# Shaping an antibody Fv against an XkdX family protein

The target, an XkdX family protein from Lactobacillaceae: MELTATDYEILKAIYTGRVSSGTPVNHFVDYCDNVIGGDPKPLVAAGYIVTDHNEINGLTEKGTKAYEAHAAQESNS

The starting Fv: VH: EVQLQESGAELMKPGASVKISCKATGYTFTSYYMEWIKQRPGHSLEWIGEIDPEDGDTYYNEKVKGKVTFTADASSNTAYMQLSSLTSEDSAVYYCARMASSNYYWGQGTTLTVSS VL: DIELTQSPATLSVTPGDSVSLSCRASQSVGVFLHWYQQKSHESPRLLIKYANKLQSGIPSRFSGSGSGTDFTLSINSVETEDFGVYFCQQIKRYPLTFGGGTKLDIK

Predicted structure:
């Protein structure tokens, strides 16, 4: 899956704690649509985001590494 | 245009059960959660819970567990809330709402009166 | 549960006055806070979502600010149609909760 700039902003929101564990998935989806302009559902399906019974529960290892690699590249440019 | 049309006012006796309906039009019913909210006269809004109409998954406020059951019928685009073992504490206006996407929509409210 | 405390409970003003309504959360909700208006015998109407995003169709005299635990709804130059009750709602954590409301009355 090729991640967009918007996808990385969604991962960033979880990574930095702006969206904490326990946030309802459906309301996080709405937040992404209204605030970021993106859709987190493909990221959940592709294994970047951890969910637990309709709640966000952080990033997976895959999600964490994807965001950290992206953030490292942005700080070098 | 999105519209949520609730069933009509109910006058019920204590101990009975009631089922309130919320018919959705103007959007894909299974794409968005349906919220249920209670408002007693002169009180604030109280979130009862929500249902995903796609698969029937529900989340209930702990205060109402055992009192309330949500269902959804995708063939009729209608969400339902059943209240059991009614008491005077259940007298309120009940709203269904879609709290998602560019606009949020609320039903017109169903007034439930529980009286002996 | 995250408790939302609204103050004042009632605010009496003359049309043309500017007002600020407070909503305070018992723990951080980030920007996951909405503002609603409810007039007598009507369903709530969404004014502001995610603390400061004005809903389409809502007059620009309404604005929201804050994050974390302290939030403000501001109405510049109150009009007669603005009288009613204002509620905040958090959607950060289950159970979703509403504040107790601020009633905006004509003086």
């Amino acid at each position: 899956m090729e991640l967009t700039a918007t996808d990385y902003e969604i991962l960033k929101a979880i990574y930095t704690g702006r969206v904490s564990s326990g946030t309802p998935v459906n309301h996080f989806v709405d937040y992404c649509d209204n605030v970021i302009g993106g859709d987190p559902k493909p990221l959940v399906a592709a294994g970047y985001i951890v969910t637990d019974h309709n709640e966000i529960n952080g990033l997976t290892e895959k999600g964490t590494k994807a965001y950290e690699a992206h953030a490292a590249q942005e700080s070098n440019s | 245009e999105v519209q949520l049309q609730e069933s009509g006012a109910e006058l019920m006796k204590p101990g009975a059960s009631v089922k309130i309906s919320c018919k959705a039009t103007g959007y894909t019913f299974t794409s968005y959660y349906m919220e249920w909210i209670k408002q007693r006269p002169g009180h604030s809004l109280e979130w009862i819970g929500e249902i995903d109409p796609e698969d029937g998954d529900t989340y209930y406020n702990e205060k109402v567990k055992g009192k309330v059951t949500f269902t959804a019928d995708a063939s009729s685009n209608t969400a339902y809330m059943q209240l059991s073992s009614l008491t005077s504490e259940d007298s309120a206006v009940y709203y269904c709402a879609r709290m998602a996407s560019s606009n949020y929509y609320w039903g017109q409210g169903t007034t439930l009166t529980v009286s002996s | 549960d995250i408790e939302l405390t609204q103050s004042p409970a009632t605010l009496s003003v003359t049309p043309g006055d500017s007002v600020s309504l407070s909503c305070r959360a018992s723990q951080s909700v980030g920007v996951f806070l909405h503002w609603y208006q409810q007039k007598s015998h009507e369903s709530p109407r969404l004014l502001i979502k995610y603390a400061n995003k004005l809903q389409s169709g809502i007059p620009s005299r309404f604005s929201g600010s804050g994050s974390g635990t302290d939030f403000t709804l501001s109405i510049n130059s109150v009009e007669t149609e603005d009288f009613g009750v204002y509620f905040c709602q958090q959607i950060k954590r289950y159970p979703l909760t509403f504040g107790g409301g601020t009633k905006l009355d004509i003086k």

The site centres on a target helix bearing Asn26, His27, Asp30, Tyr31, Asn34 and Val35, together with the preceding loop and a patch at Asn54 and Glu55. Binder residues are marked VH or VL and numbered sequentially along each chain; unmarked residues are the target's.

Every structure and outcome here is predicted, not measured. Each variant is compared with its parent, the best design so far.

## VL p.Tyr50Leu and VL p.Tyr94Lys

What happens when tyrosines in CDR-L2 and CDR-L3 become leucine and lysine?

The variant ranks far worse, and the parent stays. In the parent, VL Tyr50 hydrogen-bonds to target Asp30 and the Tyr31 backbone while lying along the helix. VL Tyr94 rests on Pro24 and Glu55 and bonds to Asn26. The variant cannot be placed reliably on the target, and neither swap can be blamed alone.

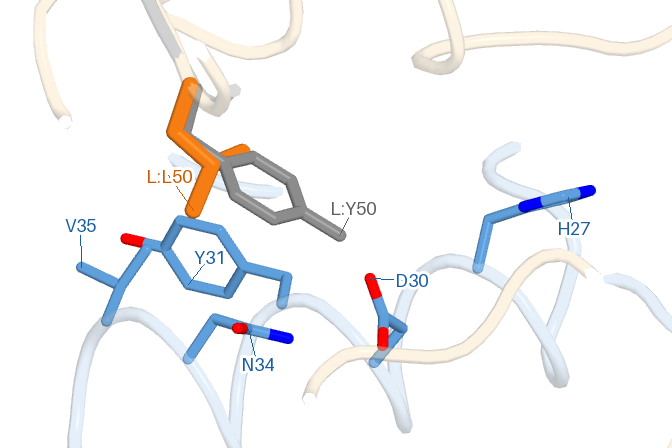
VL p.Tyr50Leu is overlaid on the parent's pose near target His27, Asp30, Tyr31, Asn34 and Val35, with the old side chain gray, the new one orange and target residues blue. Only one of the repeated predictions is pictured each time, with dashes for its possible hydrogen bonds; the text counts only contacts that most of the models share.

## VL p.Gly30Asn and VL p.Ile91Val

How does the design fare with asparagine in CDR-L1 and valine in CDR-L3?

It ranks better, and both swaps carry forward. VL Gly30 has no lasting contact, whereas VL Asn30 leans against target Arg18. VL Val91 meets His27 just as isoleucine does. The added loop contact is a plausible cause, though the swaps are not separated.

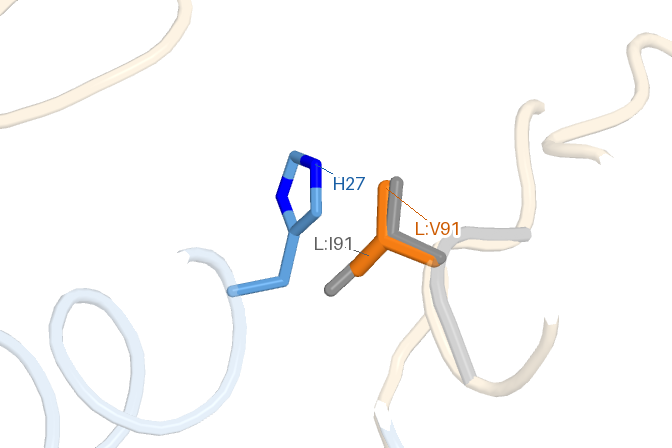
VL p.Ile91Val is shown beside target His27.

## VL p.Lys49Arg and VL p.Tyr94Ser

What comes of pairing a framework arginine with a serine in CDR-L3?

The pair is predicted to impair binding and is dropped. VL Arg49 keeps the lysine's hydrogen bond to target Asn34 and adds a salt bridge to Asp30. However, VL Ser94 only grazes Pro24, giving up Asn26 and Glu55, and VL Tyr50 loses its packing against Asn34. These losses seem to outweigh the new charge pair.

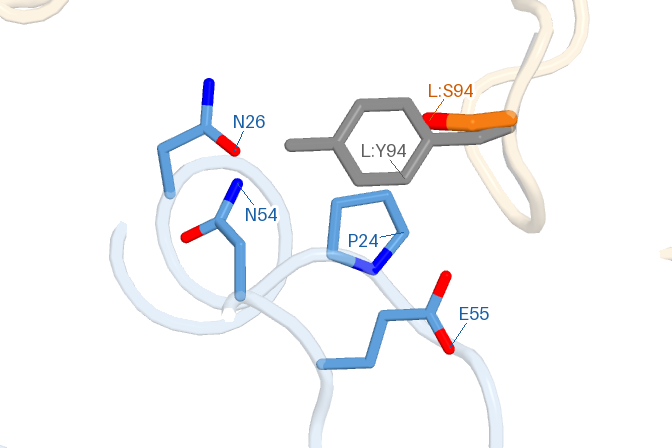
VL p.Tyr94Ser appears with target Pro24, Asn26, Asn54 and Glu55.

## VH p.Tyr104Arg

What does arginine do in place of this CDR-H3 tyrosine?

This variant is predicted to bind far worse, so the parent stands. VH Tyr104 hydrogen-bonds to target Asp30. Arginine could in principle pair with that acid, but no dependable arrangement of the complex emerges to explain the drop.

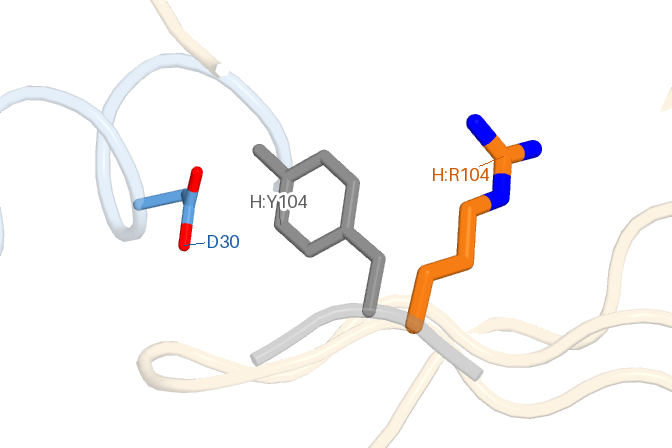
VH p.Tyr104Arg is drawn with target Asp30.

## VL p.Tyr94Leu and VL p.Leu96Tyr

What if tyrosine and leucine trade places within CDR-L3?

The exchange ranks worse and is not kept. VL Leu94 holds on to target Pro24 but loses Glu55 and the bond to Asn26. VL Tyr96 retains the leucine's His27 packing, reaches Pro24 and hydrogen-bonds to Asn26 and His27. Richer contacts there apparently do not replace a ring at VL 94, though the new tyrosine may carry its own cost.

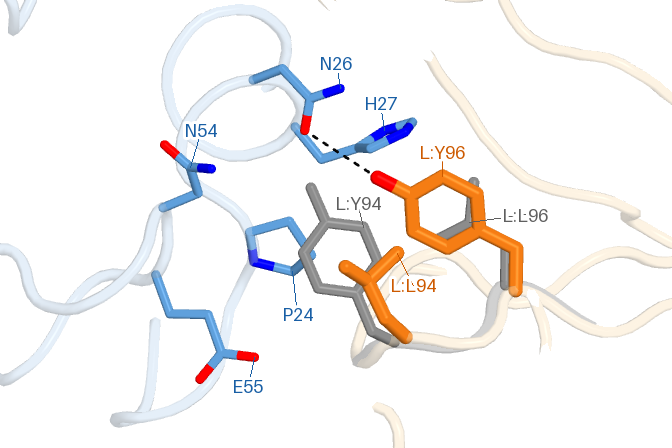
VL p.Tyr94Leu and VL p.Leu96Tyr are shown with target Pro24, Asn26, His27 and Glu55.

## VL p.Asn30Glu and VL p.Lys53Val

How do an acid in CDR-L1 and a valine in CDR-L2 compare with the parent?

The ranking is about the same, and the parent is retained. VL Glu30 trades packing against target Arg18 for hydrogen bonds to the side chain and backbone of Ser20. VL Lys53 lies against Asn34 and Val35, while valine only brushes Asn34. VL Lys92 also gains bonds to Ser20 and Thr23, so gains and losses may cancel.

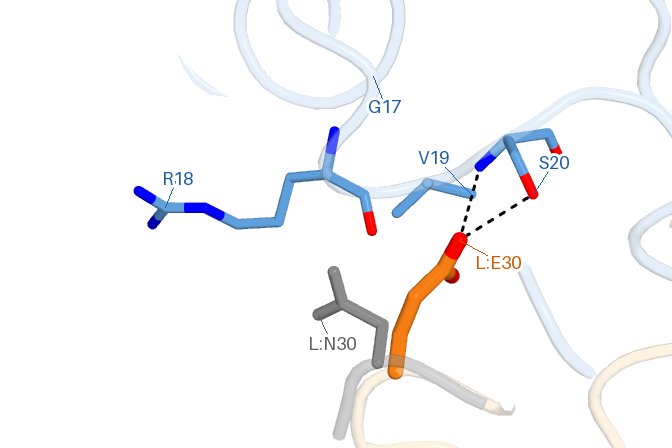
VL p.Asn30Glu appears beside target Gly17, Arg18, Val19 and Ser20.

## VH p.Met99Gln and VH p.Ser101Gly

What follows from putting glutamine and glycine into CDR-H3?

Together they are predicted to improve binding, and both join the parent. VH Gln99, like methionine, only skims target His27 and Asp30. VH Gly101 keeps the serine's backbone hydrogen bond to Asp30 and also bonds to Asn34. Elsewhere, VH Ala100 settles against Asp30 and VH Asp57 bonds to Asn54. Glycine's flexibility may let the loop fit the helix more closely, although glutamine could contribute.

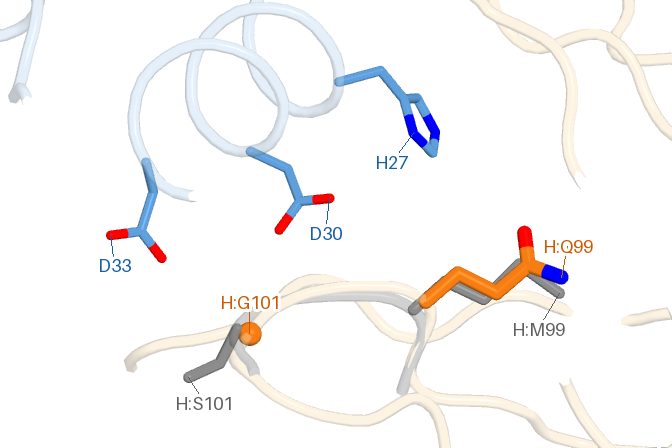
VH p.Met99Gln and VH p.Ser101Gly are drawn with target His27, Asp30 and Asp33.

## VL p.Phe32Leu

What is the effect of leucine in place of the CDR-L1 phenylalanine?

The variant ranks worse and is set aside. VL Phe32 spans target Val19 and Tyr31, but leucine reaches only Tyr31. VL Tyr50 loses a bond to the His27 backbone, while the VL Lys92 backbone gains one to Thr23. The broad ring probably bridges loop and helix better than a branched side chain can.

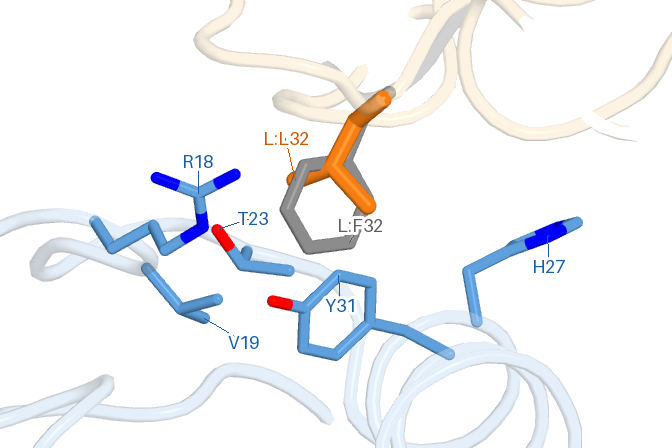
VL p.Phe32Leu is shown among target Arg18, Val19, Thr23, His27 and Tyr31.

## VH p.Tyr104Arg in the current parent

How does this arginine fare now that CDR-H3 has changed?

It again ranks far worse and is discarded. The tyrosine's hydrogen bond to target Asp30 disappears, and VH Arg104 finds no consistent partner. A positive charge near an acid does not guarantee a salt bridge; the ring's shape may matter more here.

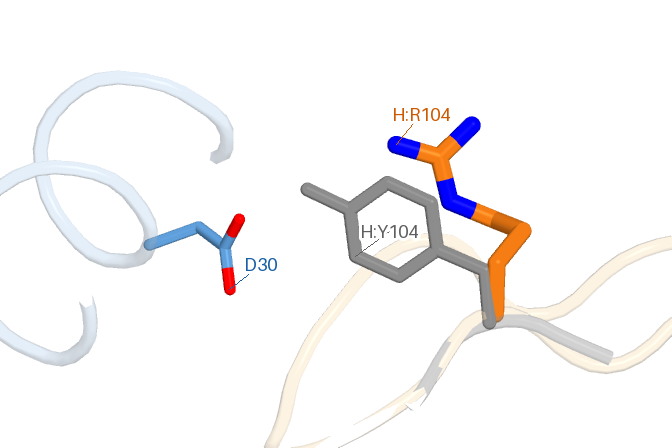
VH p.Tyr104Arg appears with target Asp30.

## VH p.Glu35Ile

What happens when a CDR-H1 acid becomes hydrophobic?

The swap is predicted to impair binding, so glutamate stays. VH Glu35 hydrogen-bonds to target His27, which isoleucine scarcely reaches. At Asn54, the bond from VH Asp57 gives way to packing by VH Tyr59. This polar part of the helix likely prefers a hydrogen-bond acceptor, which an isoleucine side chain lacks.

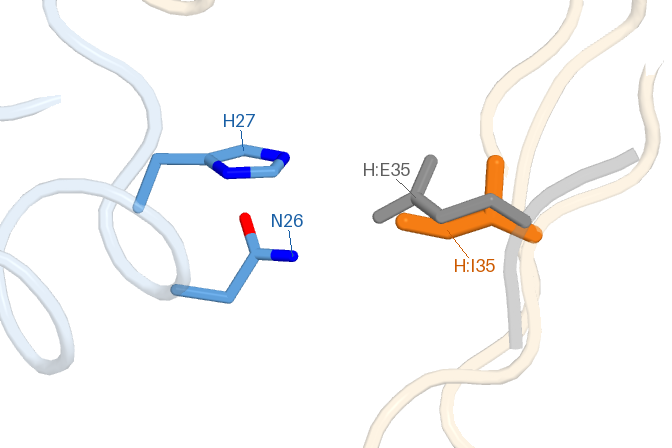
VH p.Glu35Ile is drawn beside target Asn26 and His27.

## VL p.Lys92Asn

What does a shorter, neutral side chain do at this CDR-L3 position?

The variant is predicted to bind better and becomes the parent. VL Lys92 only skirts the target loop, whereas VL Asn92 hydrogen-bonds to Thr23 through both backbone and side chain. VL Asn30 gains a bond to the Arg18 backbone, and VL Arg93 comes to rest on Gly22. The compact amide seems to seat its neighbours against the loop too.

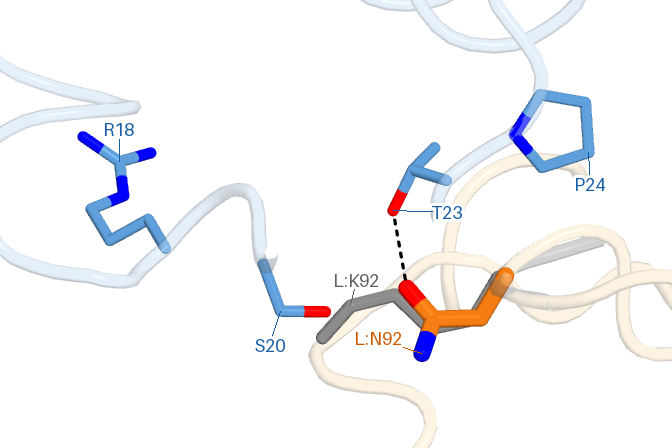
VL p.Lys92Asn is shown with target Arg18, Ser20, Thr23 and Pro24.

## VL p.Val31Ile and VL p.Tyr94Thr

Where do isoleucine in CDR-L1 and threonine in CDR-L3 leave the design?

It ranks far worse, and neither swap is kept. VL Ile31 adds target Arg18 to the valine's contact with Tyr31. VL Tyr94 in this parent covers Pro24, Asn54 and Glu55, but threonine retains only Pro24, and VL Arg93 leaves Gly22. Lost reach at VL 94 is the likelier cause, in line with the earlier swaps there.

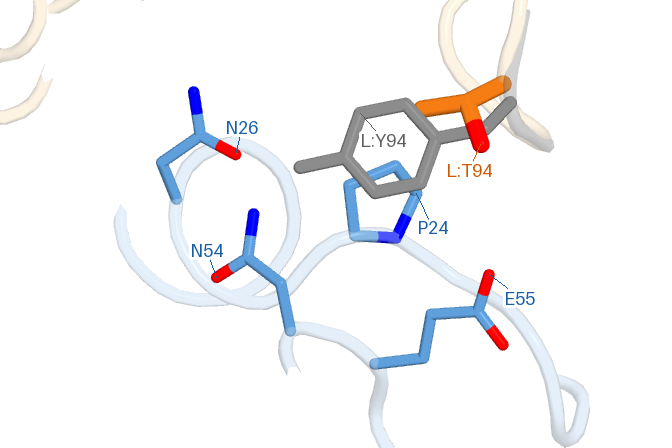
VL p.Tyr94Thr appears with target Pro24, Asn26, Asn54 and Glu55.

## VL p.Asn30Tyr

How does an aromatic ring compare with the CDR-L1 amide?

Tyrosine ranks worse, and asparagine remains. Both lie against target Arg18, but only VL Asn30 hydrogen-bonds to its backbone and to Ser20. This suggests that the loop rewards polar partners, consistent with the tolerated glutamate variant, which also bonds to Ser20.

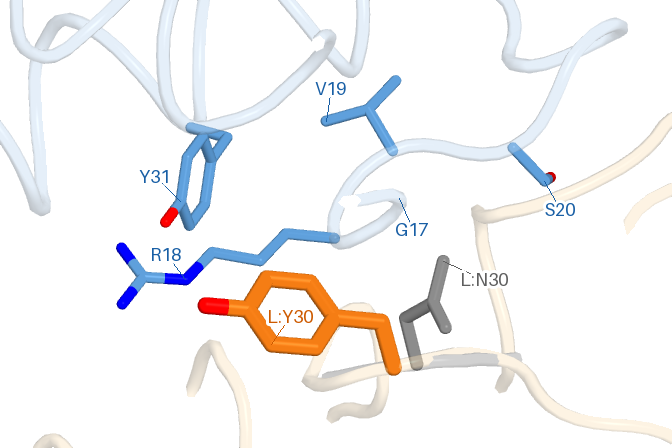
VL p.Asn30Tyr is drawn near target Arg18, Val19, Ser20 and Tyr31.

## VH p.Gly101Ser and VL p.Asn30Gly

What if these CDR-H3 and CDR-L1 positions return to their starting residues?

The reversal is predicted to impair binding and is not adopted. VL Gly30 gives up target Arg18 and Ser20. The VH Ser101 backbone bonds to Asn34 but not Asp30, which also loses VH Ala100 packing and the VH Tyr104 bond. VL Lys49 trades its Asn34 bond for a salt bridge to Asp30, and VL Arg93 picks up Ser20, apparently without making up the difference. Either swap, or both, could be responsible.

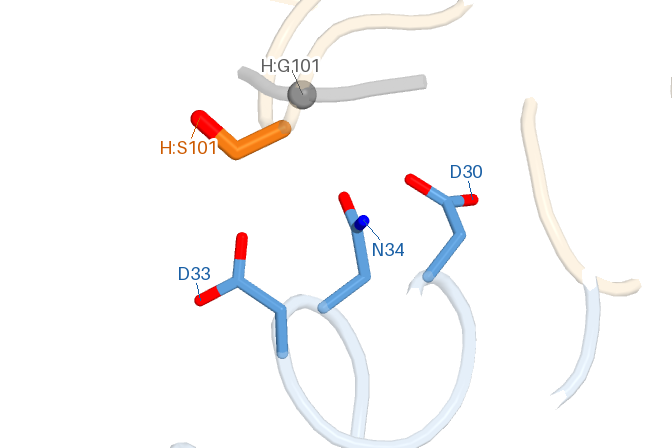
VH p.Gly101Ser is shown beside target Asp30, Asp33 and Asn34.

## VH p.Tyr59Phe and VL p.Leu96Val

What comes of trimming side chains in CDR-H2 and CDR-L3?

Predicted binding is essentially unchanged, and the parent stays. VH Phe59 loses the tyrosine's faint touch on target Asn54 and Glu55, and VL Val96 only grazes His27, where leucine packs. VH Glu35 shifts its hydrogen bond from His27 to Asn26. These positions seem to tolerate modest trimming.

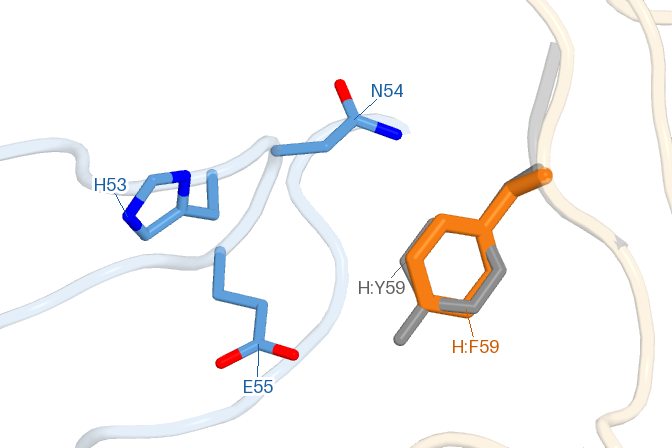
VH p.Tyr59Phe appears with target His53, Asn54 and Glu55.

## VH p.Tyr33Glu and VH p.Gln99Glu

How does the design respond to glutamates in CDR-H1 and CDR-H3?

It ranks about level with the parent, which is retained. VH Glu33 rests on target Asn26 as tyrosine does. VH Glu99 turns a glancing contact with His27 into a hydrogen bond but presses its negative charge against Asp30. That aspartate loses its contacts with VH Ala100, VH Gly101 and the hydrogen-bonding group of VH Tyr104, while gaining a salt bridge from VL Lys49. The changes may offset each other.

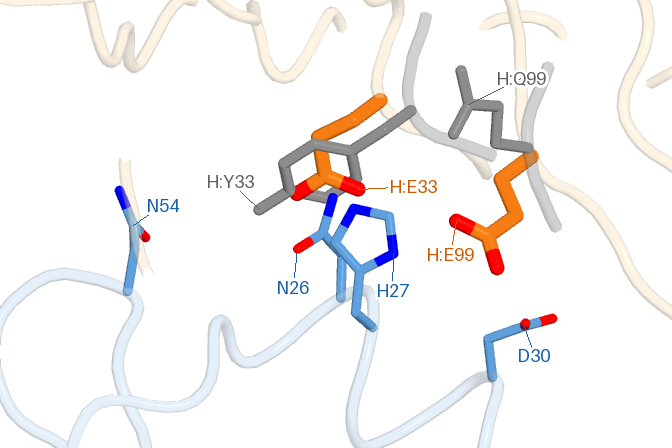
VH p.Tyr33Glu and VH p.Gln99Glu are drawn with target Asn26, His27, Asp30 and Asn54.

## VH p.Tyr59His and VL p.Tyr50Leu

What do histidine in CDR-H2 and leucine in CDR-L2 do together?

The variant is predicted to bind far worse and is dropped. VL Leu50 still touches target Asp30 and Tyr31, but loses Asn34, Val35 and the tyrosine's hydrogen bonds to Asp30 and the helix backbone. VH His59 packs against and bonds to His53, beyond the tyrosine's light touch on Asn54 and Glu55. Despite other gains, VH Tyr33 packing and the VH Glu35 and VH Glu50 bonds are lost at Asn26 and His27. Contacts at the edge seem a poor exchange for those on the helix, though neither swap is tested alone.

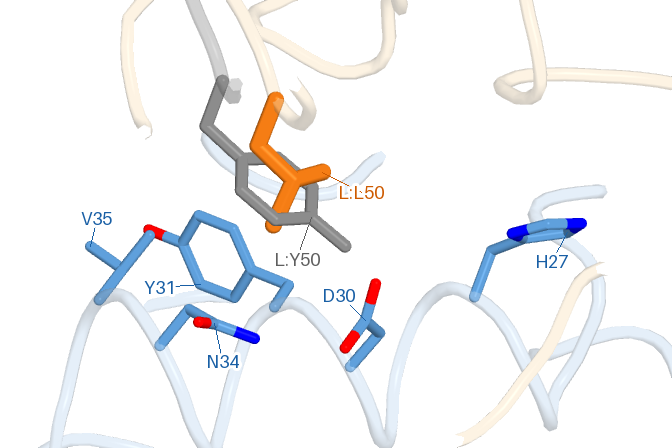
VL p.Tyr50Leu is shown with target His27, Asp30, Tyr31, Asn34 and Val35.

## The resulting design

The best design overall: VH: EVQLQESGAELMKPGASVKISCKATGYTFTSYYMEWIKQRPGHSLEWIGEIDPEDGDTYYNEKVKGKVTFTADASSNTAYMQLSSLTSEDSAVYYCARQAGSNYYWGQGTTLTVSS VL: DIELTQSPATLSVTPGDSVSLSCRASQSVNVFLHWYQQKSHESPRLLIKYANKLQSGIPSRFSGSGSGTDFTLSINSVETEDFGVYFCQQVNRYPLTFGGGTKLDIK

It carries VH p.Met99Gln, VH p.Ser101Gly, VL p.Gly30Asn, VL p.Ile91Val and VL p.Lys92Asn. It ranks far better than the start, and its interface is predicted with confidence.

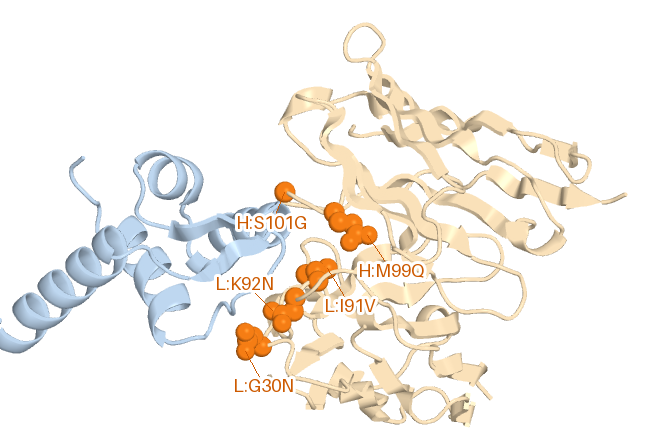
The whole complex shows the target in pale blue and the binder in pale orange, with side chains that differ from the start as orange spheres.

## What does this target want from a binder?

The predictions favor aromatic side chains across the site: VL Tyr50 along the helix, VH Tyr104 at Asp30, VL Phe32 between Val19 and Tyr31, and VL Tyr94 from Pro24 to Glu55. Every variant replacing one of these ranks worse, though the evidence for VL Tyr50 and VL Tyr94 comes only from paired swaps.

Around these rings, they favor well-placed hydrogen bonds: VL Asn30 and VL Asn92 to the target loop, and VH Glu35 to His27 or Asn26. VH Gly101, introduced with VH Gln99, offers its backbone to Asp30 and Asn34. VH 33, VH 59, VL 53 and VL 96 each tolerate a change within a pair.

The predictions argue against smaller side chains in place of the key rings, arginine at VH 104, isoleucine at VH 35 and tyrosine at VL 30. A new salt bridge or hydrogen bond elsewhere does not rescue any variant that gives up one of those rings.